User: A loop arginine stands out at this site on a putative gamma-glutamylcyclotransferase from a Poribacteria bacterium. How does the starting nanobody meet it?

Target: MNLFVYGTLKDRGLIQSLLGRSLGDPSVATMPQCTTVISARGFPVIIPSENSSVEGVVWRGLTDQDFVILDKYEGCHVETPVYQRAKRKVIIDGKTEEVWVYLGTSMFIISIRKGSDERNIG

Starting nanobody: DVQLVESGGGVVQPGGSLRLSCVASGYDFYLLPMGWYRQAPGKEREKVAHINLADRTDYADSAKGRFTISRDESKNTVYLQMNSLRPEDTAAYYCRARDFKVDVDYWGQGTLVTVSS

Modelled complex:
């Protein structure tokens, strides 16, 4: 299984330390029709955007156990998650490939739109 | 913000046992790697034990075979079971959590362990 990353998991030292094993070389990739926003905690989150793209890398050969660890790192199982894991198409060397990605949940997207549209949100 | 609160310290005789707890609060976004450190009077703070997101553990040589770190993810709690305590284990024990997403260390206020005959 393959994973597109666009934040701290691009760092080989970090992702290998989290997984407790070595990974091969990543591929440079671009995810179309999306952009990043910075969460309240200061980390990037992909959301849909018609005229933007996000650059990142693809890690290859991930296992189901690797994703158990990464889902914990990305907080996919907390009460109000910022990230969900989904399959998306990315472009690698001009070719389209389907990979896993951690991207903004519907509730996260709603929350940032409400925040920008409403005054006095605590 | 994230707060770490240690508990379970106290005074114990050599050969005794204590169980330290560290509860993380103000934090429910994602799991963090966590560890225990200690600082005796006049000494530098040193690692005792660490647990990563895969529940793999790492121990200082002085702790191996006597101390066990564990985690209860449902309670946002990390434990340090300390057995066969020695006077040299007397220190303030601190919980640490590392948030790699934002490059921040969180430290607790510490819990005192005194091992005396």
């Amino acid at each position: 299984m393959n994973l597109f990353v666009y934040g701290t998991l691009k760092d080989r030292g970090l992702i290998q330390s989290l997984l407790g094993r070595s990974l091969g070389d990543p591929s440079v990739a671009t995810m179309p029709q999306c952009t990043t926003v910075i969460s309240a905690r200061g980390f990037p989150v992909i959301i849909p955007s018609e005229n933007s793209s996000v650059e990142g890398v693809v890690w290859r050969g991930l296992t189901d156990q690797d994703f158990v660890i990464l889902d914990k790192y990305e907080g996919c199982h907390v009460e109000t998650p910022v990230y969900q894991r989904a399959k998306r198409k990315v472009i690698i060397d001009g070719k389209t490939e389907e990979v896993w990605v951690y991207l903004g949940t519907s509730m996260f997207i709603i929350s940032i739109r409400k925040g920008s549209d409403e005054r006095n949100i605590g | 913000d994230v707060q770490l609160v240690e508990s379970g310290g106290g005074v114990v005789q050599p050969g005794g046992s204590l169980r330290l707890s560290c509860v993380a609060s103000g934090y429910d976004f994602y799991l963090l790697p966590m560890g225990w450190y200690r600082q005796a009077p006049g000494k530098e703070r040193e690692k005792v034990a660490h647990i990563n997101l895969a529940d793999r553990t790492d121990y200082a040589d002085s702790a191996k075979g006597r101390f066990t770190i564990s985690r209860d993810e449902s309670k946002n709690t990390v434990y340090l079971q300390m057995n066969s305590l020695r006077p040299e284990d007397t220190a303030a024990y601190y919980c640490r959590a590392r948030d790699f997403k934002v490059d921040v260390d969180y430290w607790g206020q510490g819990t005192l362990v005194t091992v005396s005959s």

Reply: That arginine, target R41, lies against binder F29 in CDR1. CDR2 covers the target's helical residues L18, I69 and Y73, while binder K101 in CDR3 forms a salt bridge with target E74. Numbering is sequential along each chain, with no antibody scheme. All structures and outcomes here are computed predictions, not experimental measurements. Each trial mutates the parent, meaning the best design so far.

User: What does Y27Q+R56M do?

Reply: The pair comes out behind in the prediction. In the parent, binder Y27 only grazes target R41, and binder R56 brushes target L19 and G20. The mutant cannot be placed reliably, and such light contacts leave the loss unexplained.

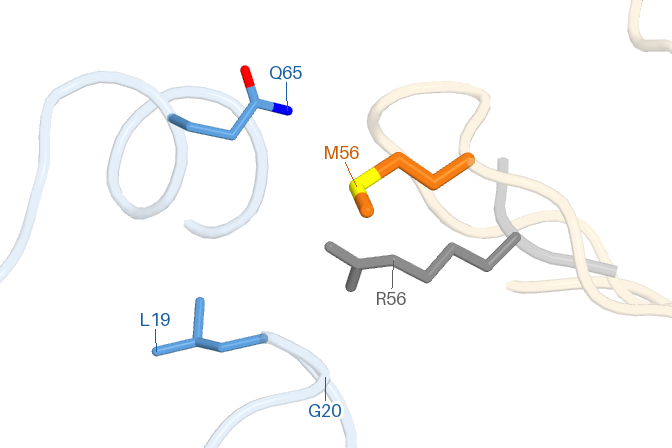
R56M is shown near target L19, G20 and Q65, with the old side chain gray, the new one orange and target residues blue. Here and below, any dashes link polar atoms that lie close in one sampled model; some don't hold up in repeat predictions, and the text doesn't count them.

User: And N52S+A54R?

Reply: Predicted affinity decreases sharply. Binder N52 lightly touches target S17 and binder A54 rests on target I69, but the mutant has no dependable pose. Arginine may be too bulky beside that helix, though the trial does not separate the mutations.

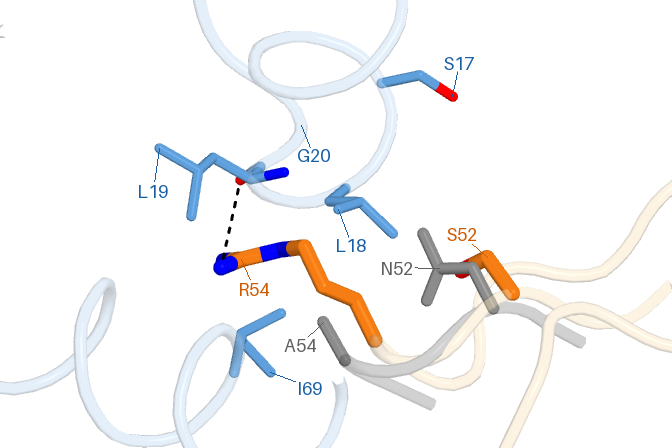
N52S+A54R is shown with target S17, L18, L19, G20 and I69.

User: What about Y30F?

Reply: It is computed to be strongly unfavorable. Binder Y30 lies against target F43, and removing just its hydroxyl leaves the complex uncertain. That packing does not explain the loss, since phenylalanine keeps the ring.

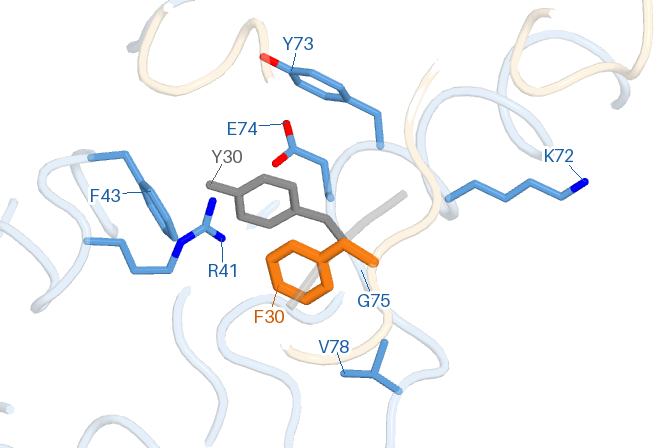
Y30F is shown with target R41, F43 and K72 through G75.

User: How does L53V+F100H fare?

Reply: It comes out ahead in the prediction and becomes the parent. Binder V53 keeps leucine's contacts with target L18 and Y73 and adds K72, while binder H100 sits on target L14 as phenylalanine does. Binder R56 gains hydrogen bonds to the target backbone at S17 and L18. The shorter valine may let CDR2 settle closer, but neither mutation can be credited alone.

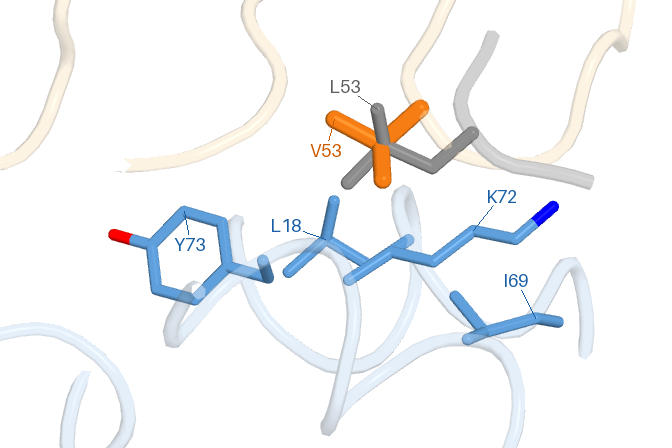
L53V is shown with target L18, I69, K72 and Y73.

User: What happens with A54G?

Reply: Predicted affinity increases, and the mutation is carried forward. Losing the methyl group reduces contact with target I69, but binder N52 now hydrogen bonds to the backbone of target S17 and packs against L18. Glycine's small size or backbone freedom may help its neighbors fit the helix.

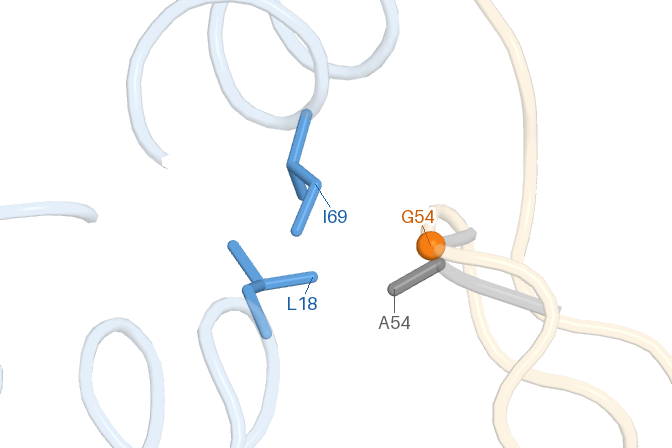
A54G is shown with target L18 and I69.

User: And D99N?

Reply: It falls far behind in the prediction. Binder D99 forms a salt bridge with target R41, whereas the asparagine variant has no reliable placement. The two side chains are similar in shape, so the negative charge is probably what matters.

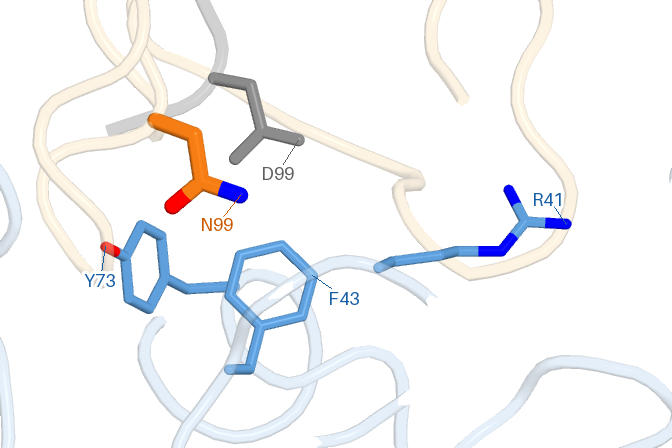
D99N is shown with target R41, F43 and Y73.

User: What does D28Y+V53W give?

Reply: A large decrease in predicted affinity. Binder D28 sits near the similarly charged target E79, and binder V53 nestles against target L18, K72 and Y73. No convincing pose emerges for the mutant. Tryptophan plausibly overfills that space, outweighing any relief of repulsion.

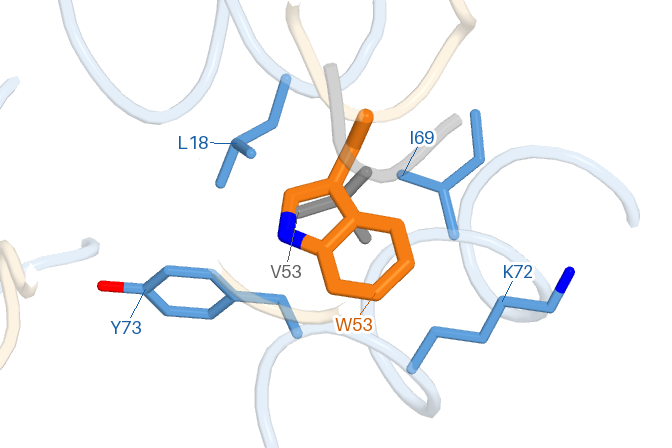
V53W is shown with target L18, I69, K72 and Y73.

User: How about F29Y?

Reply: It is computed to be about neutral, so the parent stays. Binder F29 packs against target R41, while the tyrosine only skims target V78. That exchange makes little difference in this setting.

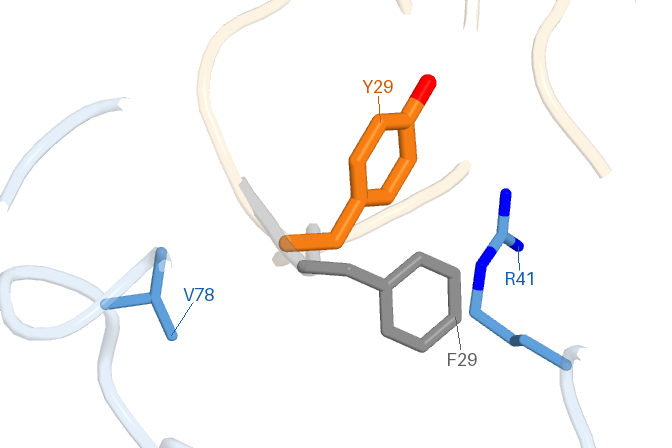
F29Y is shown with target R41 and V78.

User: And D28N?

Reply: Predicted affinity is essentially unchanged, and the mutation is not kept. Asparagine removes the like-charge pairing with target E79 and lightly touches V78 and E79. Binder N52 loses its packing against target L18, which may offset any benefit.

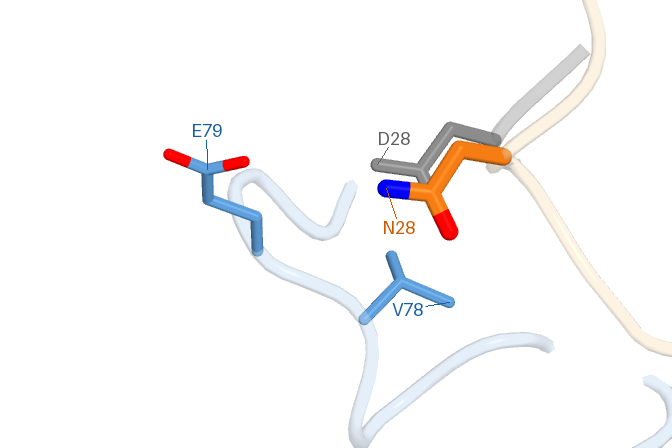
D28N is shown with target V78 and E79.

User: What comes of Y30K+H100Y?

Reply: The pair is computed to be highly unfavorable. In this parent, binder Y30 hydrogen bonds to target R41 as well as contacting F43, and binder H100 rests on target L14. The mutant's position is uncertain. Lysine might repel target R41, but either mutation could be responsible.

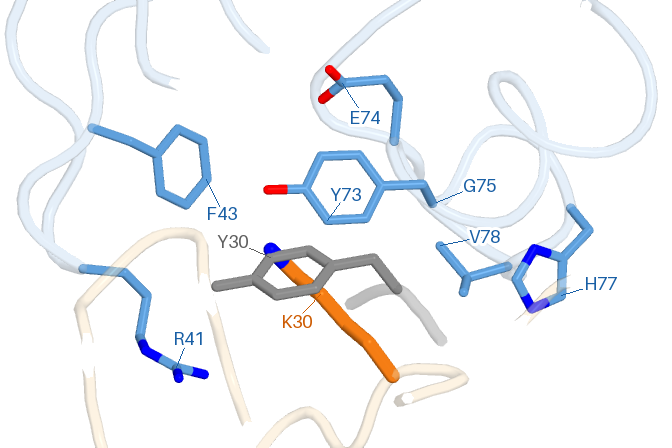
Y30K is shown with target R41, F43, Y73 and E74.

User: What about L31W+D99S?

Reply: Predicted affinity decreases steeply. Binder L31 packs against target K72 and shares a backbone-to-backbone hydrogen bond with it, while binder D99 pairs with target R41. The mutant yields no trustworthy pose. Given the D99N trial, losing the charge could suffice, so tryptophan's own effect is unknown.

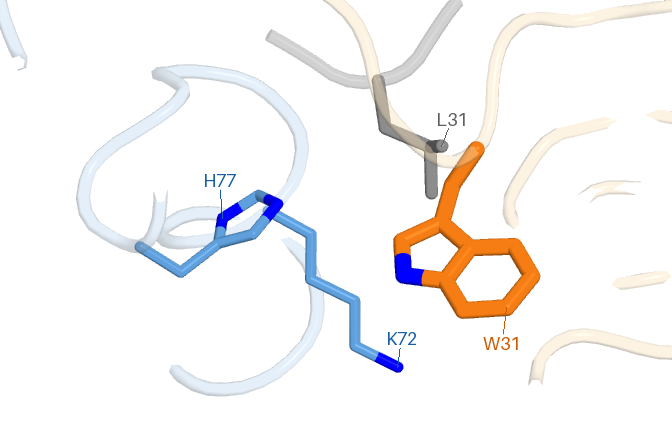
L31W is shown with target K72 and H77.

User: How does Y30D do?

Reply: It comes out far behind in the prediction. Aspartate gives up tyrosine's contacts with target R41 and F43 and finds no stable partner. Binder K101 gains a hydrogen bond to the backbone of target Y73. However, target K72 loses its backbone bond with binder L31 and its packing with binder framework residue E73, and target R41 loses a hydrogen bond from binder Y106. The disturbance seems to spread well beyond the mutation.

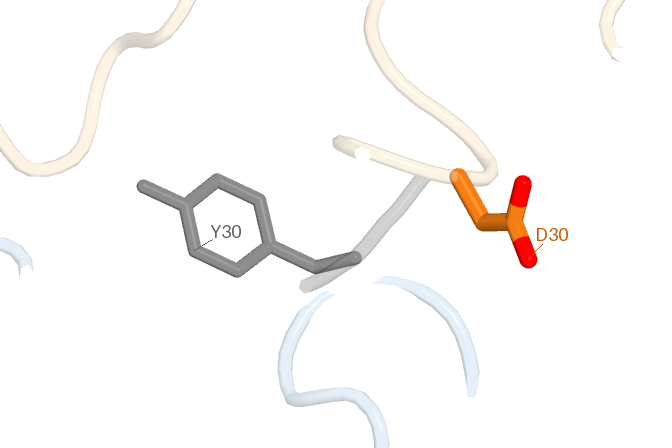
Y30D is shown with the old binder laid onto the new pose and no target residue close enough to draw.

User: And V53F?

Reply: It is computed to be very unfavorable. Valine's fit against target L18, K72 and Y73 gives way to an unresolved pose. This single mutation supports the inference that an aromatic ring is too large here.

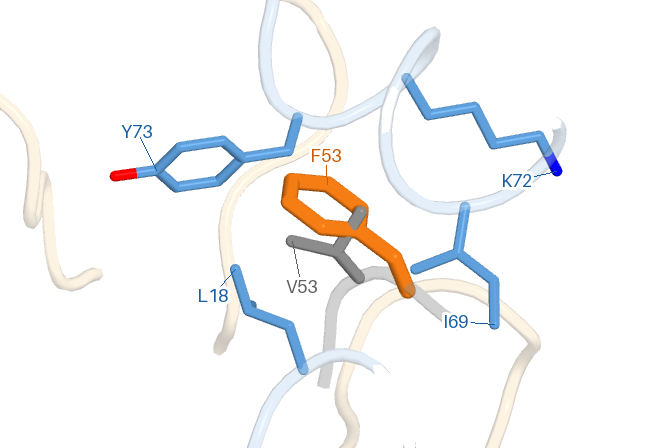
V53F is shown with target L18, I69, K72 and Y73.

User: What does G54D+V102T do?

Reply: Predicted affinity decreases greatly. Binder D54 presses on target I69 more than glycine does, while binder T102 only grazes target R41 and G42, replacing valine's packing on G42. Binder N52 shifts its hydrogen bond from the backbone of target S17 to that of L18 and loses its packing there, and binder F29 comes off target R41. New backbone hydrogen bonds between binder H100 and target T8 and Y73 do not compensate. A charge against hydrophobic I69 may be costly, though threonine could also contribute.

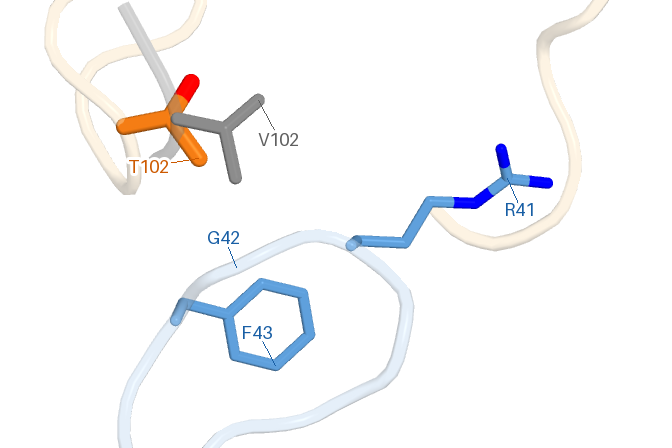
V102T is shown with target R41, G42 and F43.

User: How about Y30N+V53I?

Reply: It lands far behind in the prediction. Binder N30 trades tyrosine's hold on target R41 and F43 for glancing contacts with K72, Y73 and G75. Binder I53 keeps target L18 and Y73 but loses K72. Binder F29 and N52 also lose their packing, and binder L31 its backbone bond. That last loss echoes Y30D, hinting at position 30 without isolating it.

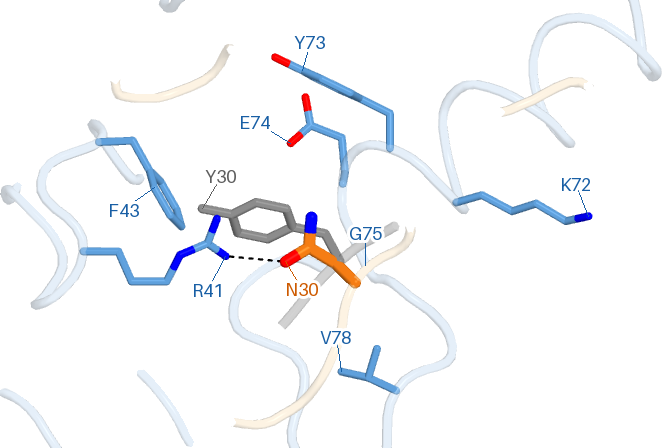
Y30N is shown with target R41, F43, K72, Y73 and G75.

User: And F29Y+Y30G?

Reply: The pair is computed to be favorable and becomes the parent. Binder G30 gives up target R41 and F43 and merely brushes K72 through G75 and V78. Binder Y29 keeps phenylalanine's contact with target R41 and adds F43 and V82. Binder N52 gains a hydrogen bond to target S17, binder K101 gains one to the backbone of target Y73, and binder V102 reaches target R41. Since F29Y alone is neutral, glycine probably lets the neighboring ring take over the contact with F43. Y30G is not tried alone.

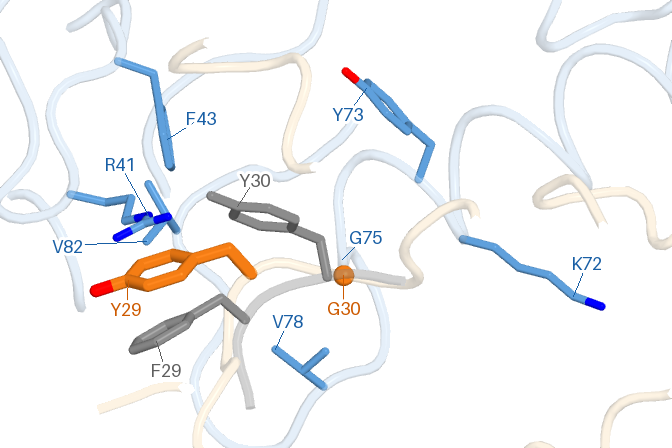
F29Y+Y30G is shown with target R41, F43, K72, Y73, G75, V78 and V82.

User: Which design is best overall?

Reply: The one carrying F29Y+Y30G+L53V+A54G+F100H. It comes out far ahead of the start in the prediction, with a confidently modelled interface.

Its sequence: DVQLVESGGGVVQPGGSLRLSCVASGYDYGLLPMGWYRQAPGKEREKVAHINVGDRTDYADSAKGRFTISRDESKNTVYLQMNSLRPEDTAAYYCRARDHKVDVDYWGQGTLVTVSS

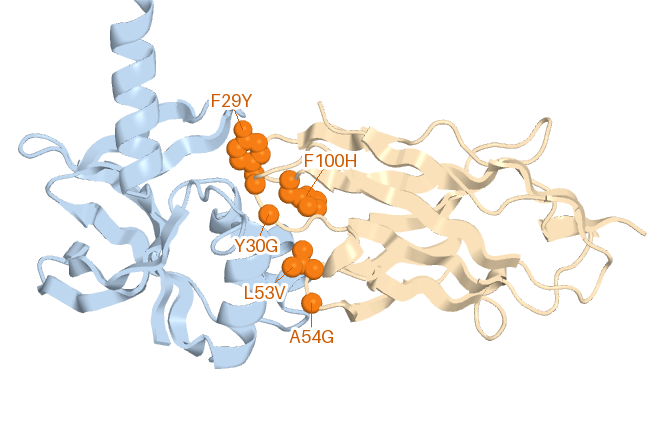
The whole final complex is shown with the target pale blue, the binder pale orange and side chains that differ from the start as orange spheres.

User: What does this target want from a binder?

Reply: The predictions favor surrounding target R41 with a negative charge at binder 99, a hydrogen bond from binder Y106, and packing from binder Y29 and V102, which both also cover target F43. Target K72 is held by binder L31 and a salt bridge from binder E73, and target E74 pairs with binder K101.

Along the helices, they favor a compact CDR2, with valine at 53, glycine at 54, and N52 and R56 donating hydrogen bonds to the target backbone. Histidine or phenylalanine at binder 100 covers target L14.

They disfavor neutralizing binder D99 or putting an aromatic ring at 53, and, judging only from paired mutations, charged side chains at 54. Replacing binder Y30 is computed to be costly in every trial except the one where glycine arrives with tyrosine at 29, so those two positions are best designed together.